# Designing a nanobody against a bacterial thioredoxin family protein

The target is a thioredoxin family protein from bacteria.

Target sequence: MRLPFKVLAIIVMLTSTARAELPAATATAVNQALSSGKPTLIDFGLRTCPVCKKMAPYLESLSNEYQGRANILFIDVRADQTTAQKFRVQMLPTQIFINPQGKEIQRHTGFMDKENIVKGLKSAGLK

Starting nanobody, numbered sequentially along its chain: QVQLQESGGGLVQAGGSLRLSCAVSGSNYIANEMGWYRQAPGKQREFVASILDDDDTYYRDSVKGRFTISRDNAKNTVYLQMNSLKPEDTAVYYCNAFFYSPDQDQLLPAYWGQGTQVTVSS

Predicted starting complex, target first:
């Protein structure tokens, strides 16, 4: 008649590496951010750069905190040399702060801590 | 002052092998990262492989398993061993180097070589 079947509970243990880093943005995501009416930070770097590694958790944390209020993007210059050239980026890391109208208001090279990143975003129109 | 010189390019049949070299002169420091990039006519320059000062390596997906990057610190030289070459690998290959500046706590702009032509015939 009907065969008994066993419900196999497959417990998939996903071992995720805890990554405190943003995914690399596309050129499309940059264009969308610049037309979003929100302040934007673009961080240009390499995942392998020591300073970039120090900043990665700050950028990830602030992106989560200011979701919906600011755009925080990471451009991997190894993968996207074209966008780095458009913004005339040479030294890494470079942070570019852009206002809601899509205009660059300042840029910085080297390390930035959370406090200075937030100051830069406020200067770019973060409320 | 810092100069990068590529060598080892040439014409090879599909399925063949080439070994590229990139010698660094004008610096006593080991680069934080050295890499190979390539540019085919009418295309954007693309990443191929890189090696860090701790010997970690990174590869473009399309070359994984076929290409191997390595370095010889005594000669201040990086190599790209290219096996199982395909016509799609035809390009000018450039090496580059990023140097870390402790005083500025940043990577300086990359130094680039002049490039070496690799041509893979079918």

All structures and outcomes here come from computer prediction of the binding interface, and none has been measured.

## CDR1 at position 33

What does the swap E33Q, in the binder's CDR1, do to binding?

Prediction: This variant is a far poorer predicted binder. E33 forms a hydrogen bond to the target's T48 and a salt bridge with its R78, whereas the glutamine variant cannot be placed reliably on the target. Glutamine keeps nearly the same shape and can still hydrogen bond, so the missing negative charge is the likely cause.

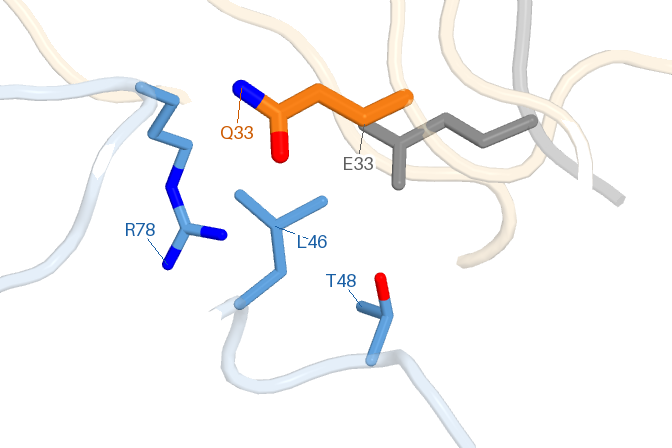
E33Q is shown near the target's L46, T48 and R78, with the old side chain gray, the new one orange and target residues blue. Dashes in these pictures mark polar contacts in a single prediction; only those that persist from model to model count as bonds in the text.

How does the binder fare with methionine there, E33M?

Prediction: Predicted binding is weaker, and again no dependable pose emerges. Methionine is long and flexible, but it offers neither a charge for the target's R78 nor a good hydrogen-bonding group for T48. The starting sequence remains the working design.

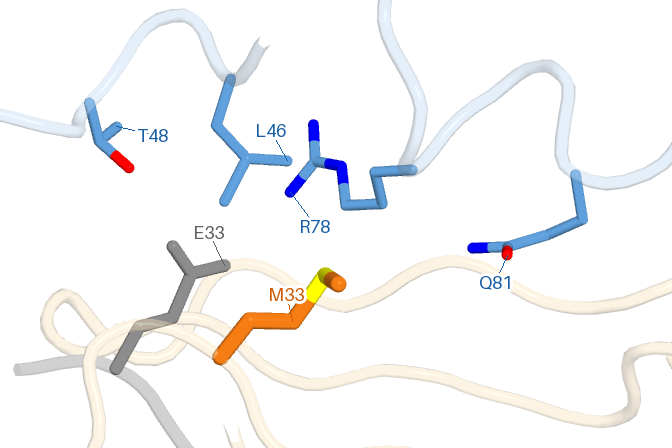
E33M is shown with the target's L46, T48, R78 and Q81.

## CDR3 and CDR2

What follows from P109T in the binder's CDR3?

Prediction: The variant is a better predicted binder and becomes the working design. Proline rested against the target's Q90 and M91, which threonine only grazes. Elsewhere, the binder's L107 gains contact with the target's T109 and G110, and the binder's Q44 settles against T82.

Some contacts disappear: the binder's R45 loses its backbone hydrogen bond to Q81, D105 its salt bridge with K54, and Q106 its packing against M91. Proline restricts the backbone, so removing it may let the loop seat itself more favorably.

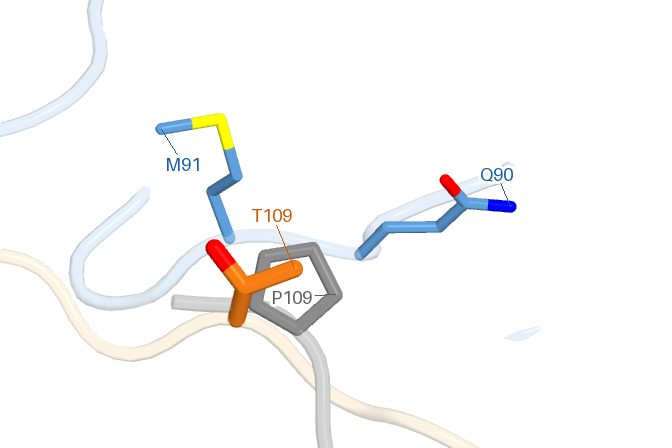
P109T is shown beside the target's Q90 and M91.

What happens when Q106D puts a shorter, acidic side chain in the same loop?

Prediction: Predicted binding is stronger, and the swap is carried forward. Both residues lie against the target's V51, and the binder's T109 now packs against the target's M91. Aspartate gains no salt bridge, so the benefit may come from a small adjustment of the loop.

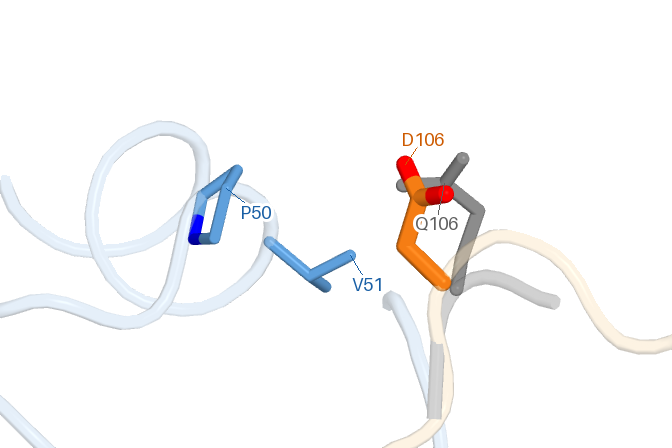
Q106D is shown with the target's P50 and V51.

How does S50D, in the binder's CDR2, turn out?

Prediction: It gives a poorer predicted binder, so S50 stays. Serine only brushes the target's R78, while aspartate forms a salt bridge with it, and that new contact does not explain the loss. Perhaps a second acid near the binder's E33 costs more in repulsion and lost hydration than it repays.

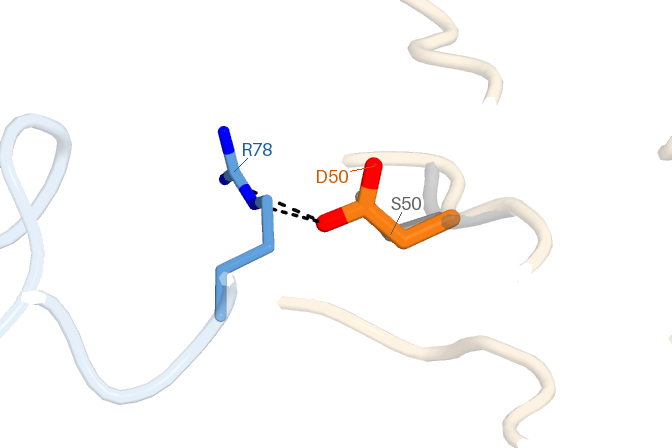
S50D is shown next to the target's R78.

Back in the binder's CDR3, what is the effect of D105T?

Prediction: Predicted binding is about the same, and the working design keeps D105. The aspartate has had no lasting contact with the target since P109T, and threonine makes none either. With no partner to satisfy, the position seems indifferent to this change of charge.

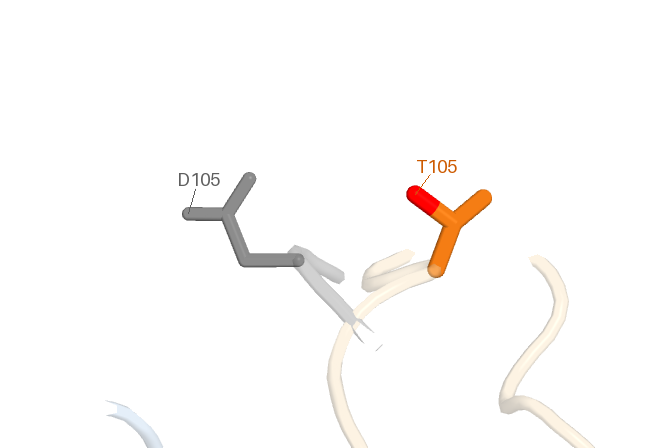
D105T is shown with the old binder laid onto the new pose and no target residue close enough to draw.

What comes of placing a proline in that loop with L107P?

Prediction: Predicted binding is much weaker, and leucine is retained. L107 lies against the target's M91 and T109. Proline touches both and adds G110, while the binder's R45 gains packing against Q81, so the contacts alone do not account for the drop. Proline lacks a backbone NH and restricts the chain, which may strain this stretch of CDR3.

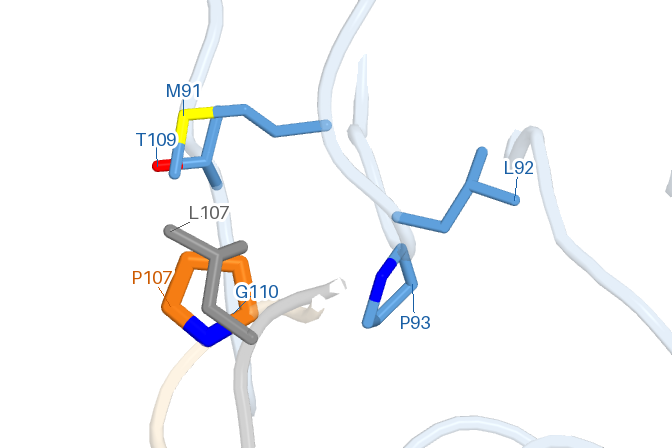
L107P is shown among the target's M91, L92, P93, T109 and G110.

How does F98I, one hydrophobic residue for another near the start of the binder's CDR3, affect the design?

Prediction: The result is a far poorer predicted binder, and F98 stays. Its ring sits against the target's L46, V77 and L92, a nonpolar patch formed by loop residues. With isoleucine, the complex has no reliable pose. The shorter, branched side chain probably cannot span the patch as a broad ring can.

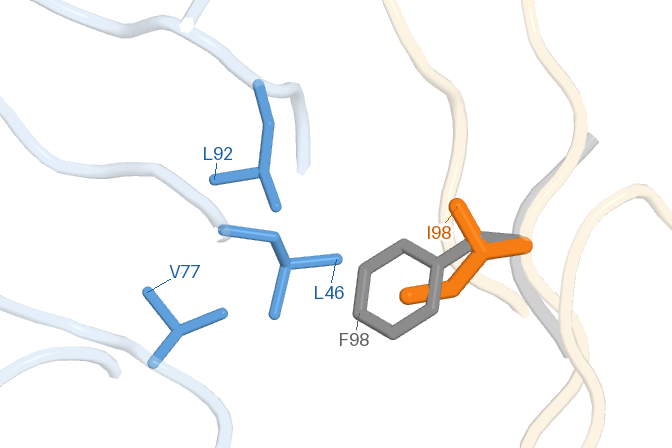
F98I is shown near the target's L46, V77 and L92, with the variant laid onto the earlier design's pose.

## CDR1 and CDR2 around the target's T48 and R78

What does N32H do in the binder's CDR1?

Prediction: Predicted binding is stronger, and H32 joins the working design. Asparagine had no persistent contact with the target, whereas histidine forms a hydrogen bond to the backbone of T48. Its ring reaches a little farther, which probably brings a polar nitrogen within range of that target loop.

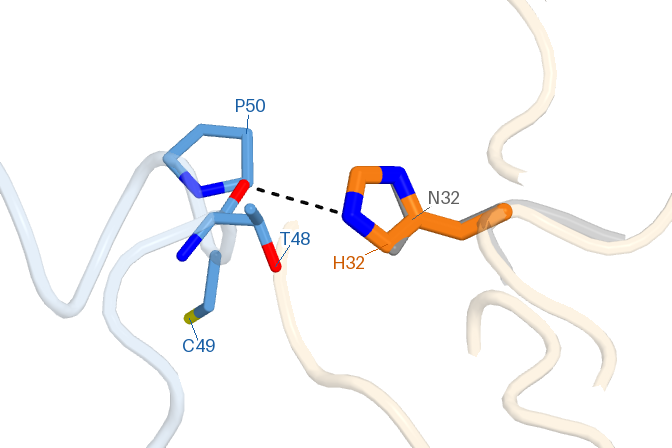
N32H is shown with the target's T48, C49 and P50.

How does the binder respond to Y58N in CDR2?

Prediction: Predicted binding hardly changes, and the swap is not kept. Tyrosine leans on the target's T48, while the smaller asparagine gives up that contact and only skims R78. The ring's packing seems to contribute little.

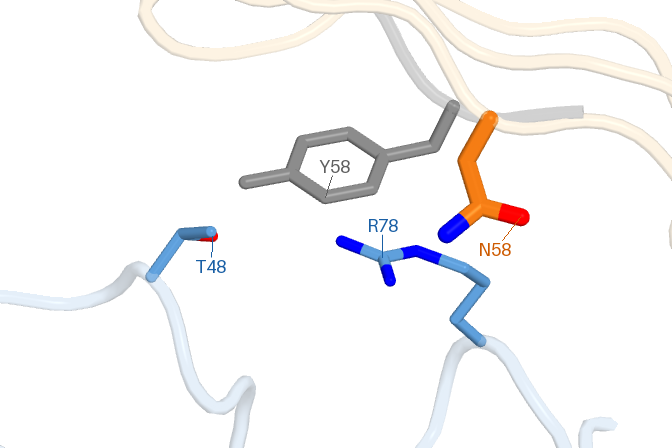
Y58N is shown near the target's T48 and R78.

And what about a positive charge at that position, Y58R?

Prediction: This variant is neither a better nor a poorer predicted binder, so Y58 remains. Arginine trades the T48 contact for packing against the target's R78, bringing like charges close, and the binder's framework residue Y37 also gains contact with R78. Packing may offset repulsion, or the position may simply matter little, as the asparagine result suggests.

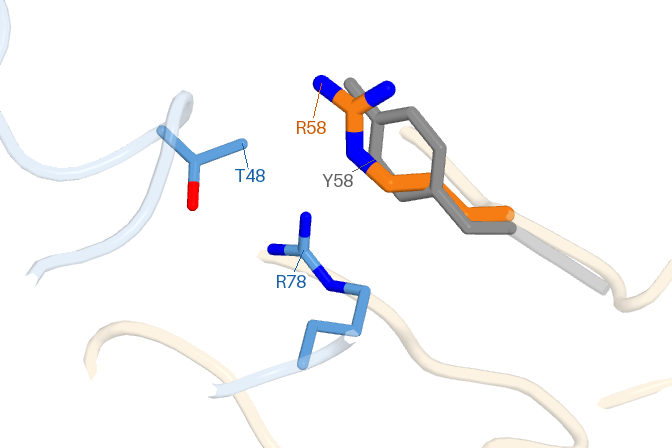
Y58R is shown with the target's T48 and R78.

What happens when E33R reverses a charge in the binder's CDR1?

Prediction: Predicted binding is far weaker, and E33 is kept. Where glutamate bonded to the target's T48 and paired with R78, arginine leaves the complex without a trustworthy pose. It would probably repel R78, but the neutral replacements also lost ground, so the shared explanation is most likely the missing acid.

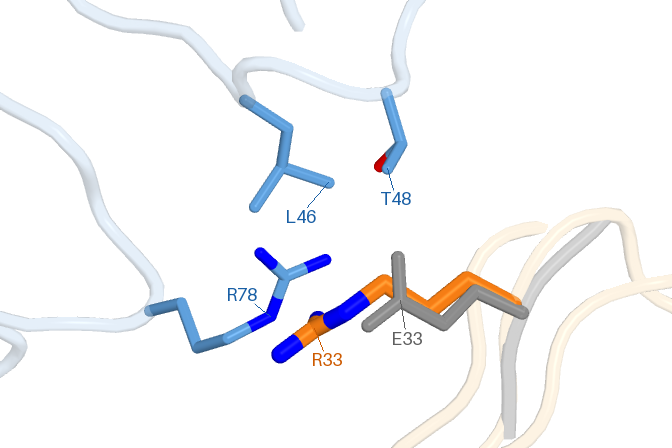
E33R is shown near the target's L46, T48 and R78, with the variant laid onto the earlier design's pose.

What is the effect of L52I, which exchanges two isomers in the binder's CDR2?

Prediction: The variant is a poorer predicted binder, so leucine stays. Both side chains rest on the target's T48, leaving the difference unexplained by contacts. Isoleucine branches closer to the backbone and may fit this part of CDR2 less comfortably.

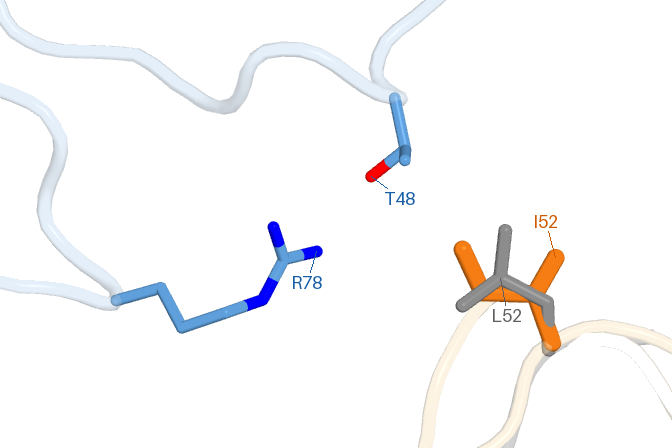
L52I is shown beside the target's T48 and R78.

## The loops facing the target's L92 and T48

How does A110I, toward the end of the binder's CDR3, change things?

Prediction: It makes a better predicted binder and is carried forward. Alanine's backbone forms a hydrogen bond with the backbone of the target's Q90. Isoleucine preserves that bond and adds side-chain packing against Q90 and L92, plausibly covering nonpolar surface that a methyl group could not reach.

CDR1 adjusts too. The binder's H32 exchanges its bond to the backbone of the target's T48 for a side-chain hydrogen bond and packing there, and the binder's E33 gains packing against R78.

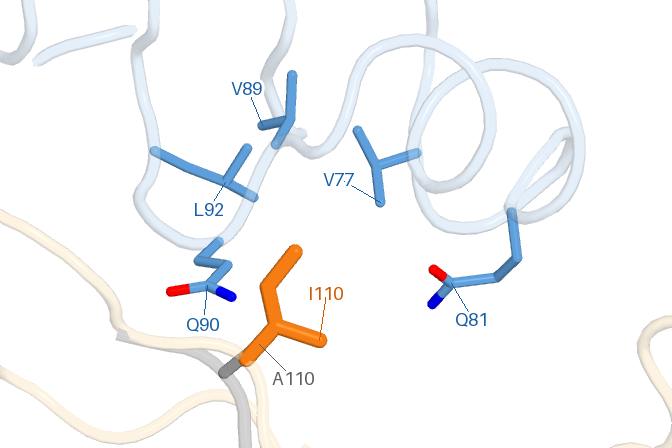
A110I is shown among the target's V77, Q81, V89, Q90 and L92.

What does an aromatic side chain do nearby in CDR3, with L108Y?

Prediction: Predicted binding is much weaker, and L108 stays. Leucine sits against the target's C49 and makes a backbone-to-backbone hydrogen bond with L92. Tyrosine keeps both and also reaches P50. However, the binder's H32 loses its hydrogen bond and packing with T48, and E33 loses its packing against R78. The larger ring may shift the binder enough to loosen CDR1.

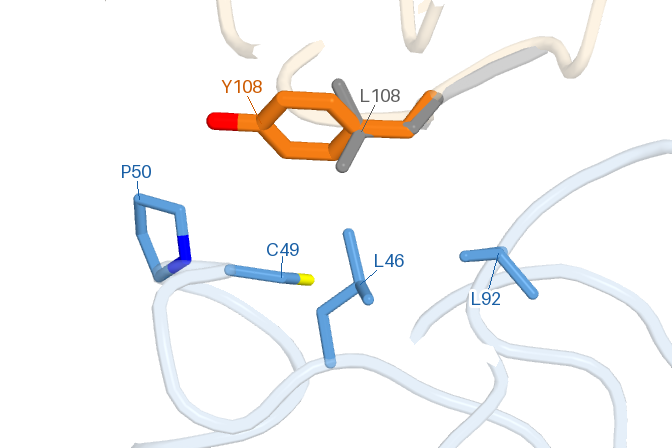
L108Y is shown with the target's L46, C49, P50 and L92.

How does a small polar residue fare in the binder's CDR2, with L52S?

Prediction: Predicted binding is essentially unchanged, and the working design keeps L52. Leucine touches the target's T48, while serine makes no regular contact. That packing therefore looks dispensable, and the earlier loss with isoleucine more likely reflects its shape than a need for leucine.

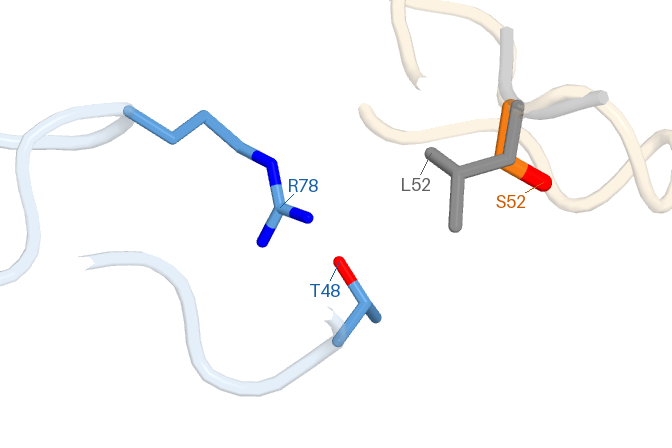
L52S is shown near the target's T48 and R78.

What does F98I do now that the working design carries H32 and I110?

Prediction: It is again a poorer predicted binder, though the loss is less severe, and F98 is retained. Of the target's L46, V77 and L92, which the ring covered, isoleucine keeps only a faint touch on L46. The binder's Y100 gains contact with P50, but E33 loses packing against R78, and Y37 loses its hydrogen bonds to Q81 and the backbone of R78. The ring appears to help hold neighboring contacts in place.

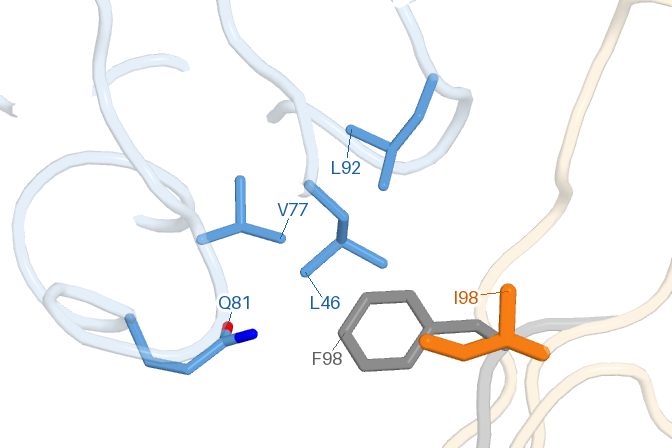
F98I is shown with the target's L46, V77, Q81 and L92.

What happens with L108F, which gives the binder an aromatic ring there without tyrosine's hydroxyl?

Prediction: This is a far poorer predicted binder, and leucine remains. Like tyrosine, phenylalanine keeps the contact with the target's C49 and the backbone bond to L92, and adds P50. The binder's E33 again loses its packing against R78. Since both rings fare badly, their bulk or shape is a likelier cause than the hydroxyl.

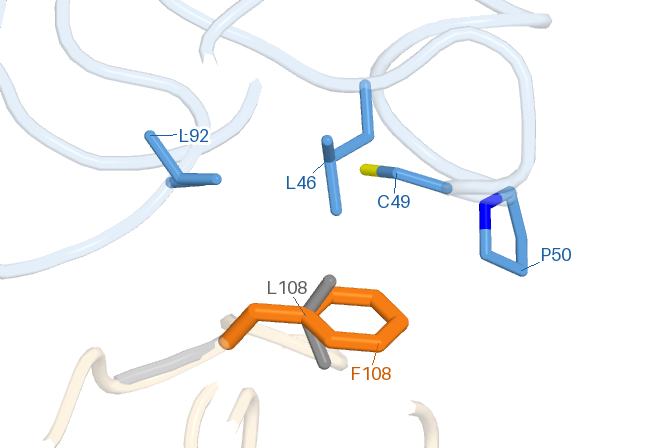
L108F is shown with the target's L46, C49, P50 and L92.

## The resulting interface

The best design overall carries N32H, Q106D, P109T and A110I. It is a far better predicted binder than the starting nanobody, and its interface is modelled with confidence.

Final sequence: QVQLQESGGGLVQAGGSLRLSCAVSGSNYIAHEMGWYRQAPGKQREFVASILDDDDTYYRDSVKGRFTISRDNAKNTVYLQMNSLKPEDTAVYYCNAFFYSPDQDDLLTIYWGQGTQVTVSS

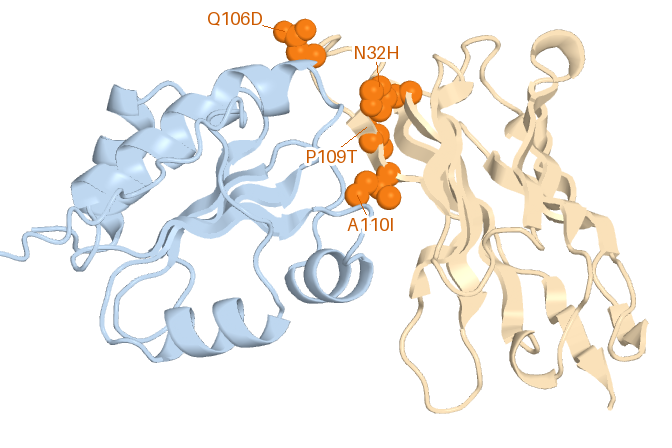
The whole final complex is shown with the target pale blue, the binder pale orange and side chains that differ from the start as orange spheres.

## What this target wants from a binder

Around the target's T48 and R78, the predictions favor glutamate at binder position 33 for the salt bridge and histidine at 32 for a hydrogen bond. The binder's framework residues Y37, Q44, F47 and W112 also contact the stretch from R78 to T82, though none was varied.

On the nonpolar patch of the target's L46, V77 and L92, the predictions favor a ring at binder position 98, with isoleucine at 110 covering Q90 and L92. They favor leucine at 107 and 108, and the backbones of 108 and 110 bond to those of the target's L92 and Q90. Aspartate at 106 and threonine at 109 are preferred, possibly for how they seat CDR3. Binder positions 58 and 105 tolerate the swaps tried, and 52 tolerates serine.

The predictions argue against removing the acid at 33, adding one at 50, or using isoleucine at 52 or 98, proline at 107, or an aromatic ring at 108. Several of those swaps add a contact yet weaken predicted binding, so a new contact is best judged together with what happens across the rest of the interface.